The target is a lipoprotein with a Yx(FWY)xxD motif, from the Terrabacteria group.

Target sequence: MNAQEKVLTSPDGFTLYYLTVDTATAPKCTGACLSTWPPLLTNGNPSSMVPLTGTLTVAMNANGDQVAYNGHLLYRYAGDKAKGDAKGEGLQAFGGVWKVATPSLTVAG

Starting minibinder: SNLEKNWNLSEEIKEKMRKTLKRLMRLAGIKYKIDYEKLSPSELYDLLFGFVMIVKDQEGYEENEEAREAIRDYREFEKIVKEEEKKQ

Backbone model:
């Protein structure tokens, strides 16, 4: 994961998002939702190329081994075509609001 | 569920929503396998919204008749859903 312009990015540089109604063990975005919001999955321990004050974890859930930051499940947005795109910010769907994940994101409650 | 919102949509409207979703996903270039018949009305609507946003962000979408038609269909669904929400 990368922190660029105060946003979290996938290893290949694309903006990461979370859904406000998610919990790490009970995602609200599953199945067909993943066609629009692909989950950030890992086969190992997640790591960051830059120091982060929050915690990266792996949530084993219906989507697979999904990376979470401070307990927020992380996703890509299928509408982001280029690095630096954040076109998913503020979209309201699947019972909540999609928000760009930032390094200062507070621990999920 | 809260996502269902108790919408009373006809089978005709739901089938048109499924067809429109298939079209929007193809226009967006997304090849994700979906069992359209198992989608709830609220899931259908949320997916349609997302793919409309993706298609509208493509360069030249206004010159694509198929894209314009799909977006018009979505706007019709939006009106129907808003009317159903007023009943709740």
């Amino acid at each position: 994961m990368n922190a660029q312009e105060k946003v979290l990015t996938s290893p290949d540089g694309f903006t990461l998002y979370y859904l406000t109604v998610d919990t790490a063990t009970a995602p609200k975005c599953t199945g067909a939702c993943l066609s629009t919001w692909p989950p950030l999955l890992t086969n190992g321990n997640p790591s960051s190329m830059v120091p982060l004050t929050g915690t990266l974890t792996v949530a084993m859930n219906a989507n697979g081994d999904q990376v979470a930051y401070n307990g927020h499940l992380l996703y890509r947005y299928a509408g982001d075509k280029a690095k630096g795109d954040a076109k998913g910010e503020g979209l309201q769907a699947f019972g909540g609001v999609w928000k760009v994940a930032t390094p200062s994101l507070t621990v999920a409650g | 569920s809260n996502l269902e919102k108790n919408w009373n949509l006809s089978e005709e409207i739901k089938e048109k929503m499924r067809k429109t979703l298939k079209r929007l996903m193809r226009l967006a270039g997304i090849k994700y396998k979906i069992d359209y018949e198992k989608l709830s009305p609220s899931e259908l609507y949320d997916l349609l919204f997302g793919f409309v946003m993706i298609v509208k962000d493509q360069e030249g979408y206004e010159e694509n008749e198929e894209a314009r038609e799909a977006i018009r269909d979505y706007r019709e669904f939006e009106k129907i859903v808003k009317e159903e929400e007023k009943k709740q």

All structures and effects on binding described here are computed, and none has been tested by experiment.

## Variant 1: positions 46 and 54

Changing D to M at position 46 and I to H at position 54 ranks far worse than the starting design. Both sit on the binder's second helix, where D46 hydrogen-bonds to the backbone of target F94 and I54 rests against target A78 and G79. The variant cannot be placed reliably, and either substitution could be responsible.

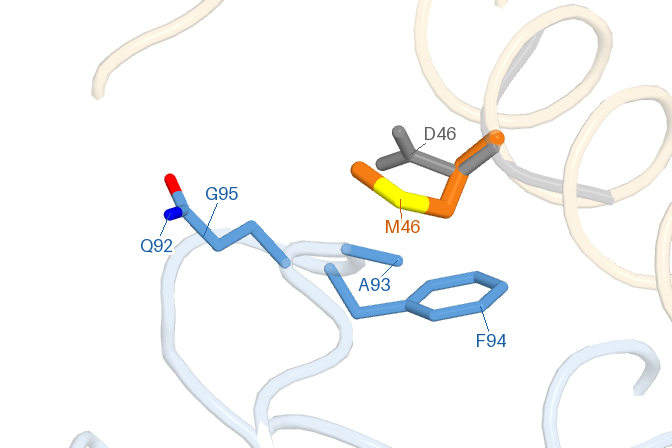
D to M at position 46, overlaid on the earlier pose near target Q92 to G95, with the old side chain gray, the new one orange and the target blue. Here and below, any dashes link polar atoms that lie close in one sampled model; only those that persist from model to model count as bonds in the text.

## Variant 2: position 49

F to M at position 49 is predicted to diminish binding. On the second helix, F49 lies against L91 in a target strand, whereas methionine only grazes L91, Q92 and A93. Binder L3 picks up target G95, but the broad ring seems the better partner for this nonpolar spot.

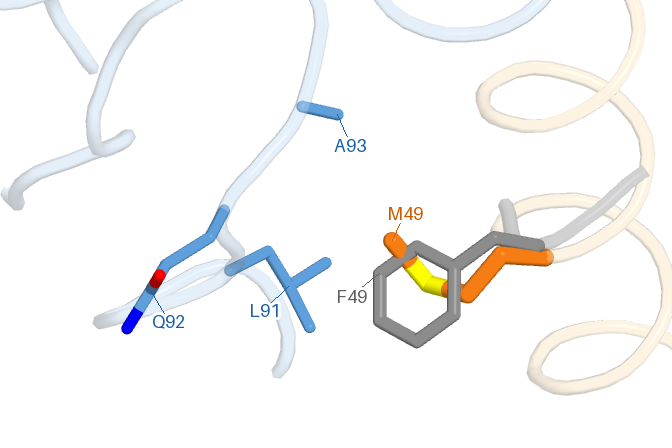
F to M at position 49, with target L91, Q92 and A93.

## Variant 3: position 3

L to A at position 3 leaves the ranking about the same. This binder loop residue only brushes target F94 and G95, so little seems lost when alanine falls short of them. The starting design stays.

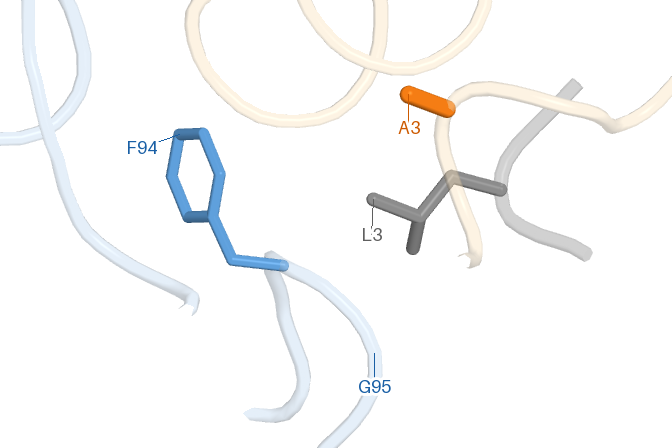
L to A at position 3, with target F94 and G95.

## Variant 4: position 47

With L to Y at position 47, the design is expected to be a far weaker binder. L47, on the second helix, sits against target A32 and F94, and with tyrosine the binding mode becomes uncertain. The larger ring may not fit there.

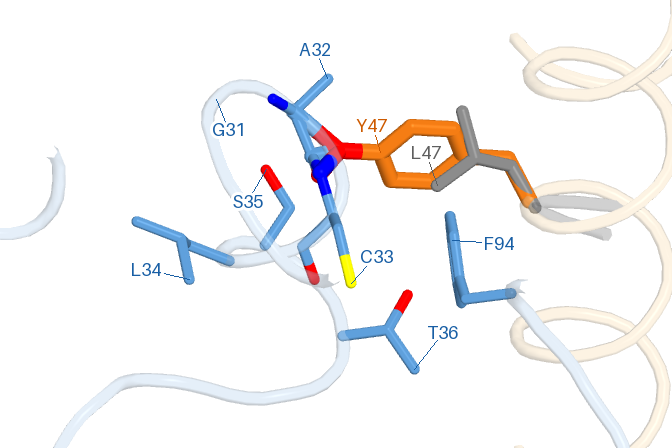
L to Y at position 47, with target G31 to T36 and F94.

## Variant 5: positions 32 and 34

Y to K at position 32 with I to V at position 34 is far inferior by the score. In this binder loop, Y32 hydrogen-bonds to the backbone of target G31 and covers G31, L34 and S35, while I34 meets target A32. Losing the ring and shortening its neighbor leaves no dependable model of the complex.

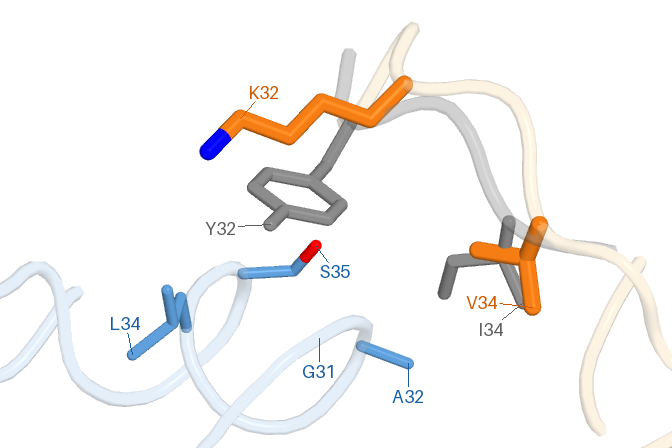
Y to K at position 32 and I to V at position 34, with target G31, A32, L34 and S35.

## Variant 6: positions 47 and 54

L to K at position 47 and I to T at position 54 together rank far worse. They put a charge where the binder meets target A32 and F94, and a hydroxyl where it meets A78 and G79. No convincing pose emerges, plausibly because these contacts favor nonpolar side chains.

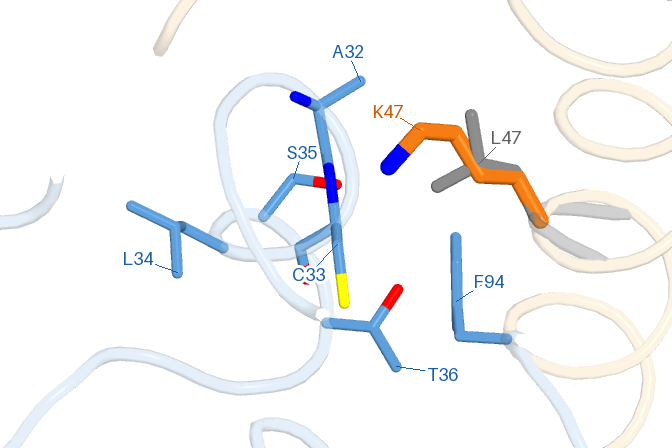
L to K at position 47, overlaid on the earlier pose near target A32 to T36 and F94.

## Variant 7: position 25

M to L at position 25 ranks worse. M25, on the binder's first helix, just reaches target S35, and leucine makes no lasting contact. So faint a contact hardly explains the drop.

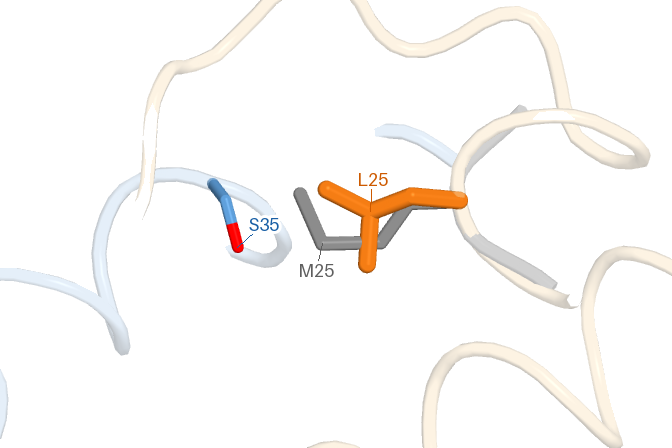
M to L at position 25, with target S35.

## Variant 8: position 32

On its own, Y to K at position 32 is predicted to diminish binding sharply. Lysine keeps target S35 but loses G31, L34 and the backbone hydrogen bond. Tyrosine apparently supplies both a flat surface and a well-placed polar group, and its loss could alone account for variant 5.

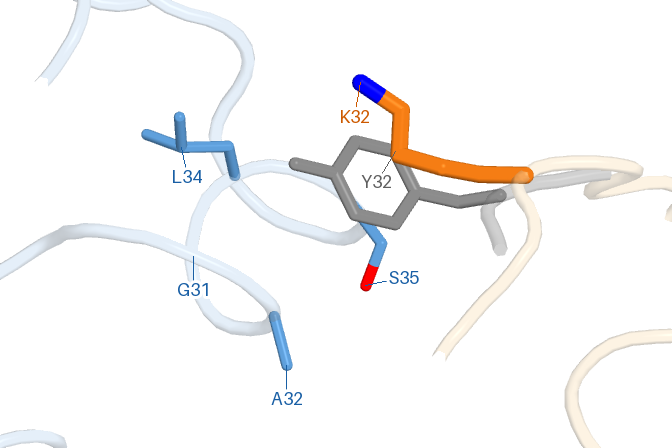
Y to K at position 32, with target G31, A32, L34 and S35.

## Variant 9: position 50

G to L at position 50 is predicted to boost binding. Glycine, on the second helix, scarcely reaches target T36 and Y77. Leucine engages T36, W37, L91, A93 and F94, and binder F51 now meets T36 too. It probably fills a largely hydrophobic hollow, and may also steady the helix. This becomes the best design so far.

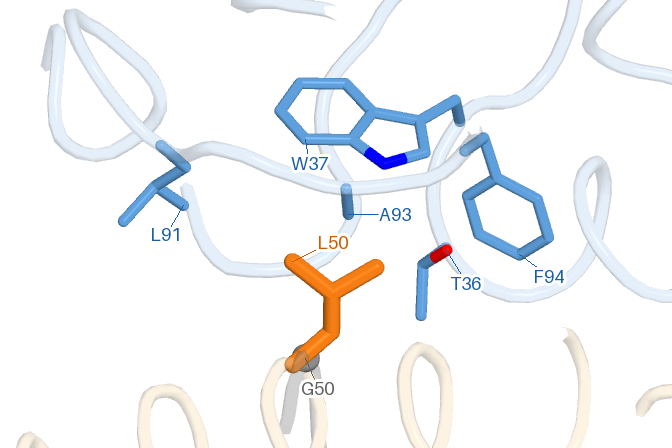
G to L at position 50, with target T36, W37, L91, A93 and F94.

## Variant 10: positions 25 and 47

Adding M to L at position 25 and L to M at position 47 ranks far worse than the best design so far. L25 again loses the faint touch on target S35, while M47 keeps target A32 and F94. The contacts do not explain so large a fall, though L25 was already costly alone.

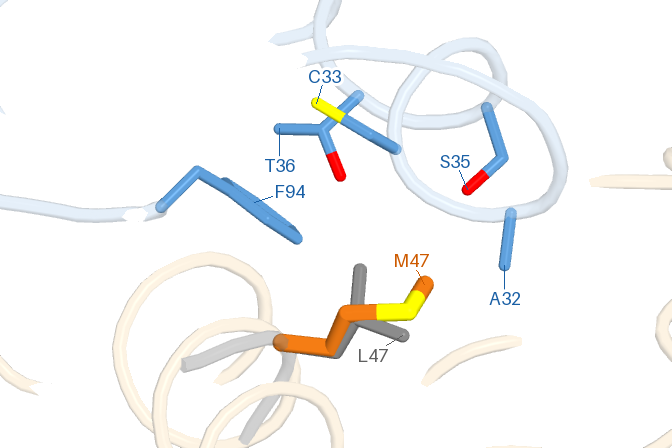
L to M at position 47, with target A32, C33, S35, T36 and F94.

## Variant 11: position 54

I to V at position 54 is far inferior by the score. Isoleucine now spans Y77, A78 and G79 in a target loop, but valine holds only G79. Valine is also nonpolar and branched, so the missing carbon's reach appears to matter.

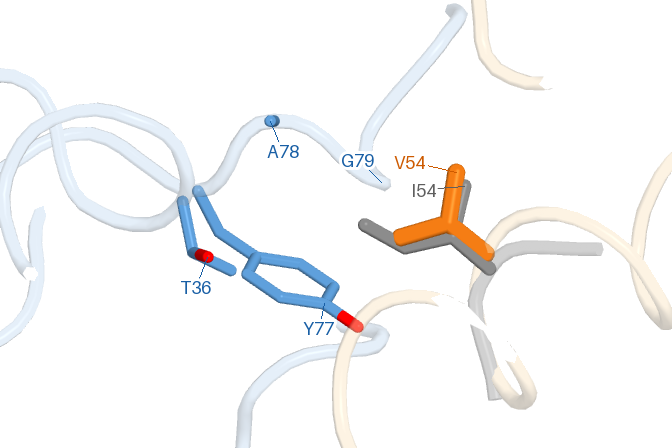
I to V at position 54, with target T36, Y77, A78 and G79.

## Variant 12: positions 3 and 51

L to Y at position 3 with F to Q at position 51 is expected to make a stronger binder. Y3 settles against target F94 and G95, where leucine had no stable contact. On the second helix, Q51 trades the ring's contact with target S35 and T36 for a hydrogen bond to T36, a natural partner for an amide. Binder I30 and I34 gain target S35, while L47 loses A32. The credit cannot be divided, and both substitutions enter the best design so far.

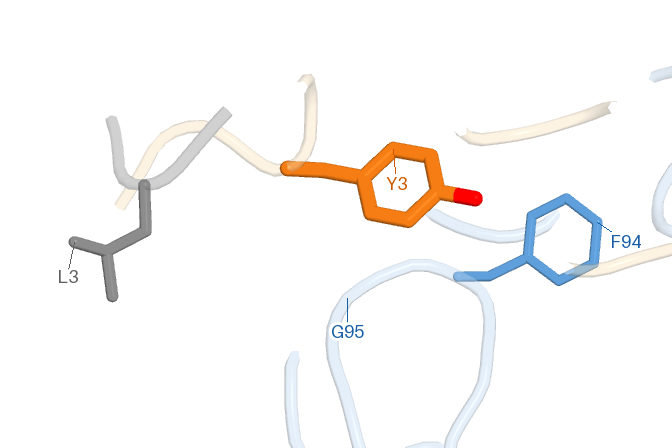
L to Y at position 3, with the old binder overlaid on the new pose near target F94 and G95.

## Variant 13: positions 46 and 47

D to M at position 46 plus L to K at position 47 ranks far worse. Both original residues contact target F94. Methionine cannot reproduce aspartate's hydrogen bond, lysine brings a charge beside the ring, and the pose is left unresolved.

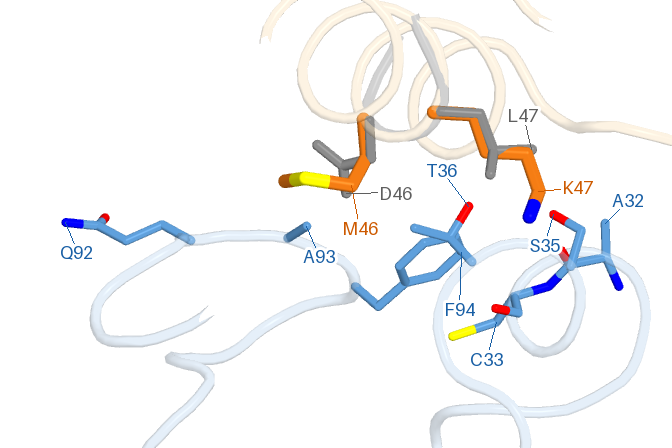
D to M at position 46 and L to K at position 47, overlaid on the earlier pose near target A32, S35, A93 and F94.

## Variant 14: position 43

E to W at position 43 leaves predicted binding essentially unchanged and is not kept. Glutamate, on the second helix, touches target F94. Tryptophan adds T30, A32 and C33, and binder Y32 regains closer contact with target G31. More contact does not necessarily make a better design.

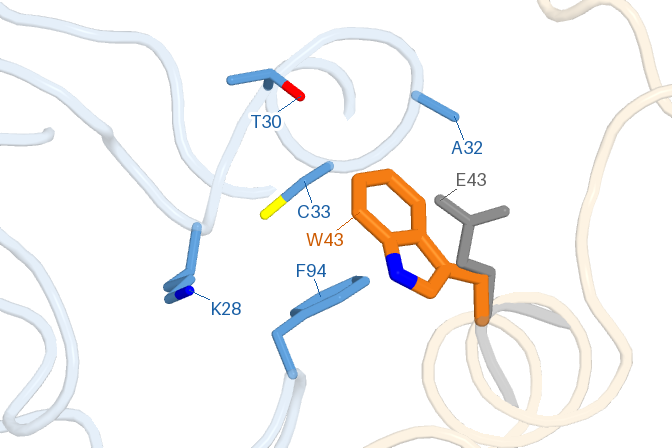
E to W at position 43, with target K28, T30, A32, C33 and F94.

## Variant 15: position 47

L to H at position 47 is inferior by the score. Histidine keeps target F94 and adds A32, but binder E43 loses F94. A rigid, polar ring may suit this nonpolar site less well than leucine.

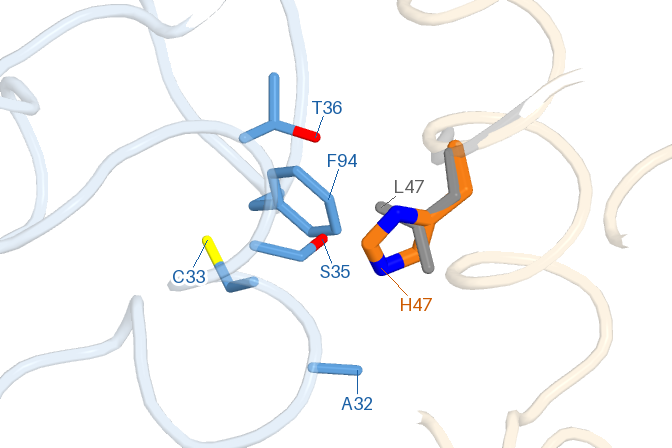
L to H at position 47, with target A32, C33, S35, T36 and F94.

## Variant 16: position 30

With I to D at position 30, the design is expected to be a weaker binder. Isoleucine in this binder loop leans on target S35, whereas aspartate only skims S35 and T36. It probably gives up nonpolar contact without finding a partner for its charge.

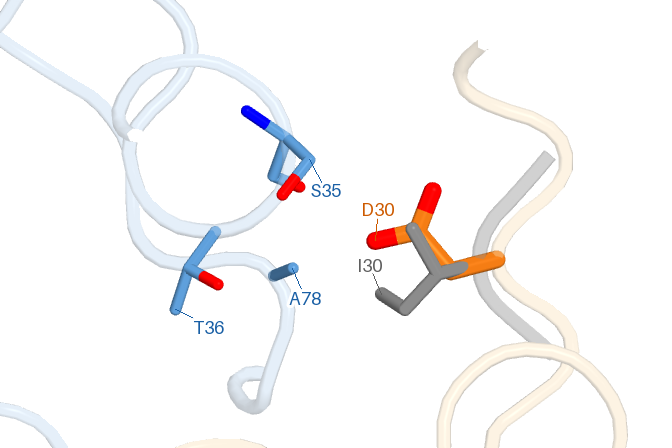
I to D at position 30, with target S35, T36 and A78.

## Variant 17: positions 46 and 49

D to F at position 46 and F to H at position 49 are together predicted to diminish binding greatly. F46 still meets target A93 and F94 but lacks the backbone hydrogen bond. H49 leaves target L91 and barely reaches Q92, and binder E43 loses F94. Either substitution could explain the drop.

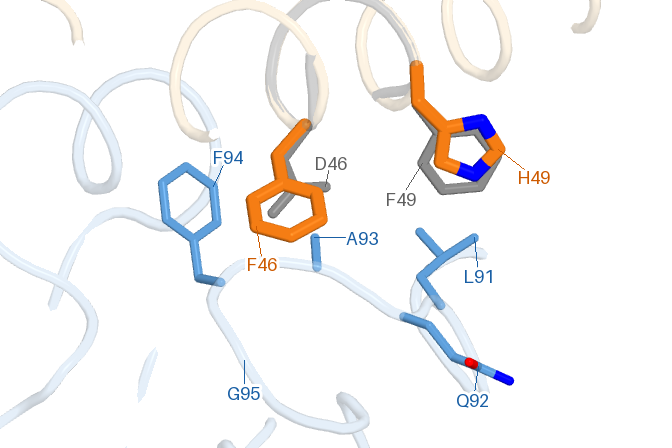
D to F at position 46 and F to H at position 49, with target L91 to G95.

## Variant 18: positions 3 and 43

Y to S at position 3 with E to A at position 43 ranks about level and is not carried forward. S3 loses target F94 and G95, and A43 only grazes F94. Both sites look dispensable, which hints, without proving, that Q51 matters more than Y3 in variant 12.

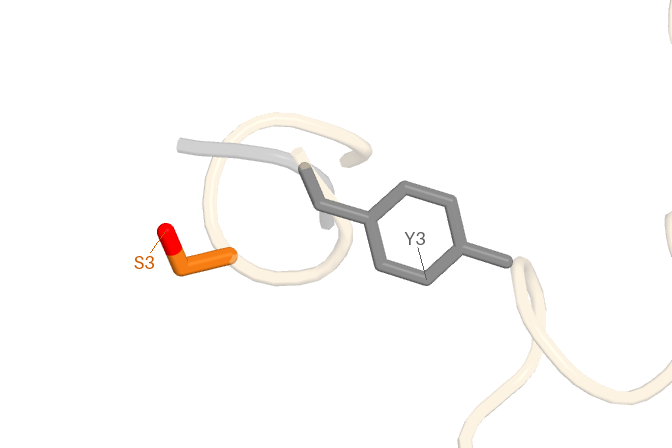
Y to S at position 3, with the old binder overlaid on the new pose and no target residue close enough to draw.

## Variant 19: positions 46 and 47

D to Q at position 46 with L to I at position 47 ranks worse. Q46 preserves the hydrogen bond to target F94 but loses A93, while I47 touches target A32 and F94. Binder A28 gains a backbone hydrogen bond to target K81, and binder E43 loses F94. Keeping the bond at position 46 may be why this pair costs less than the others involving that site.

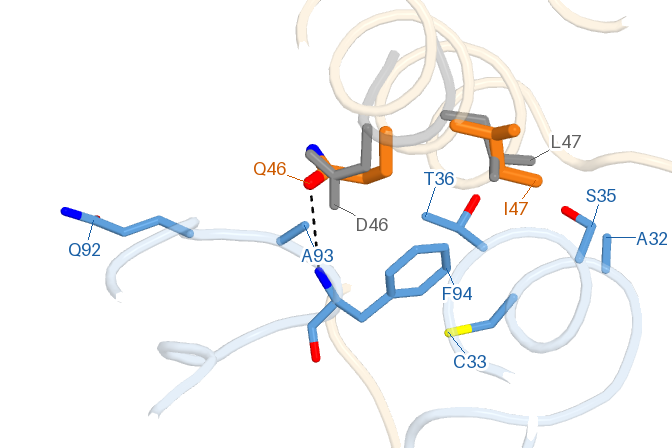
D to Q at position 46 and L to I at position 47, with target A32, S35, A93 and F94 among the residues drawn.

## The resulting design

The best design overall is variant 12, carrying L to Y at position 3, G to L at position 50 and F to Q at position 51. It ranks far better than the start, and its interface is predicted with confidence.

Final sequence: SNYEKNWNLSEEIKEKMRKTLKRLMRLAGIKYKIDYEKLSPSELYDLLFLQVMIVKDQEGYEENEEAREAIRDYREFEKIVKEEEKKQ

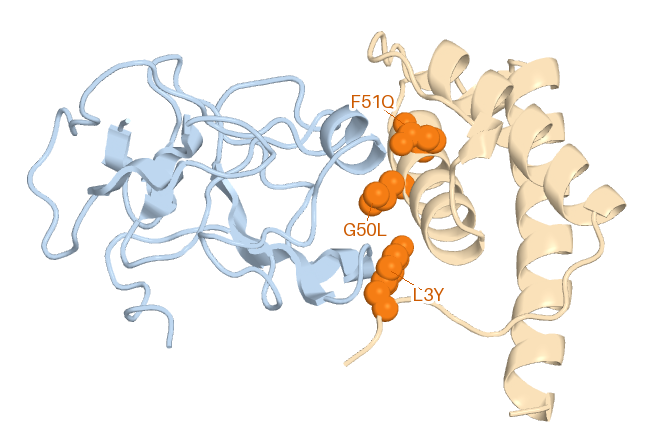
The final complex, with the target pale blue, the binder pale orange and side chains that differ from the start as orange spheres.

## What this target wants

The predictions favor a binder whose second helix presents well-fitted nonpolar side chains: L50 in the hollow lined by target W37, L91, A93 and F94, L47 beside F94, F49 against L91, and I54 across Y77 to G79.

Polar contacts accompany this core. Binder D46 hydrogen-bonds to the backbone of target F94 and Q51 to T36, though neither was changed alone, and D57 forms a salt bridge with target K87 that no variant probes. In the binder's loop, the predictions favor tyrosine at position 32, bonded to the backbone of target G31, and nonpolar I30 against target S35.

Positions 3 and 43 tolerate both large and small residues. The predictions argue against glycine at 50, shortening I54, replacing F49 or M25, aromatic rings at 47, and charges at 30 or 32.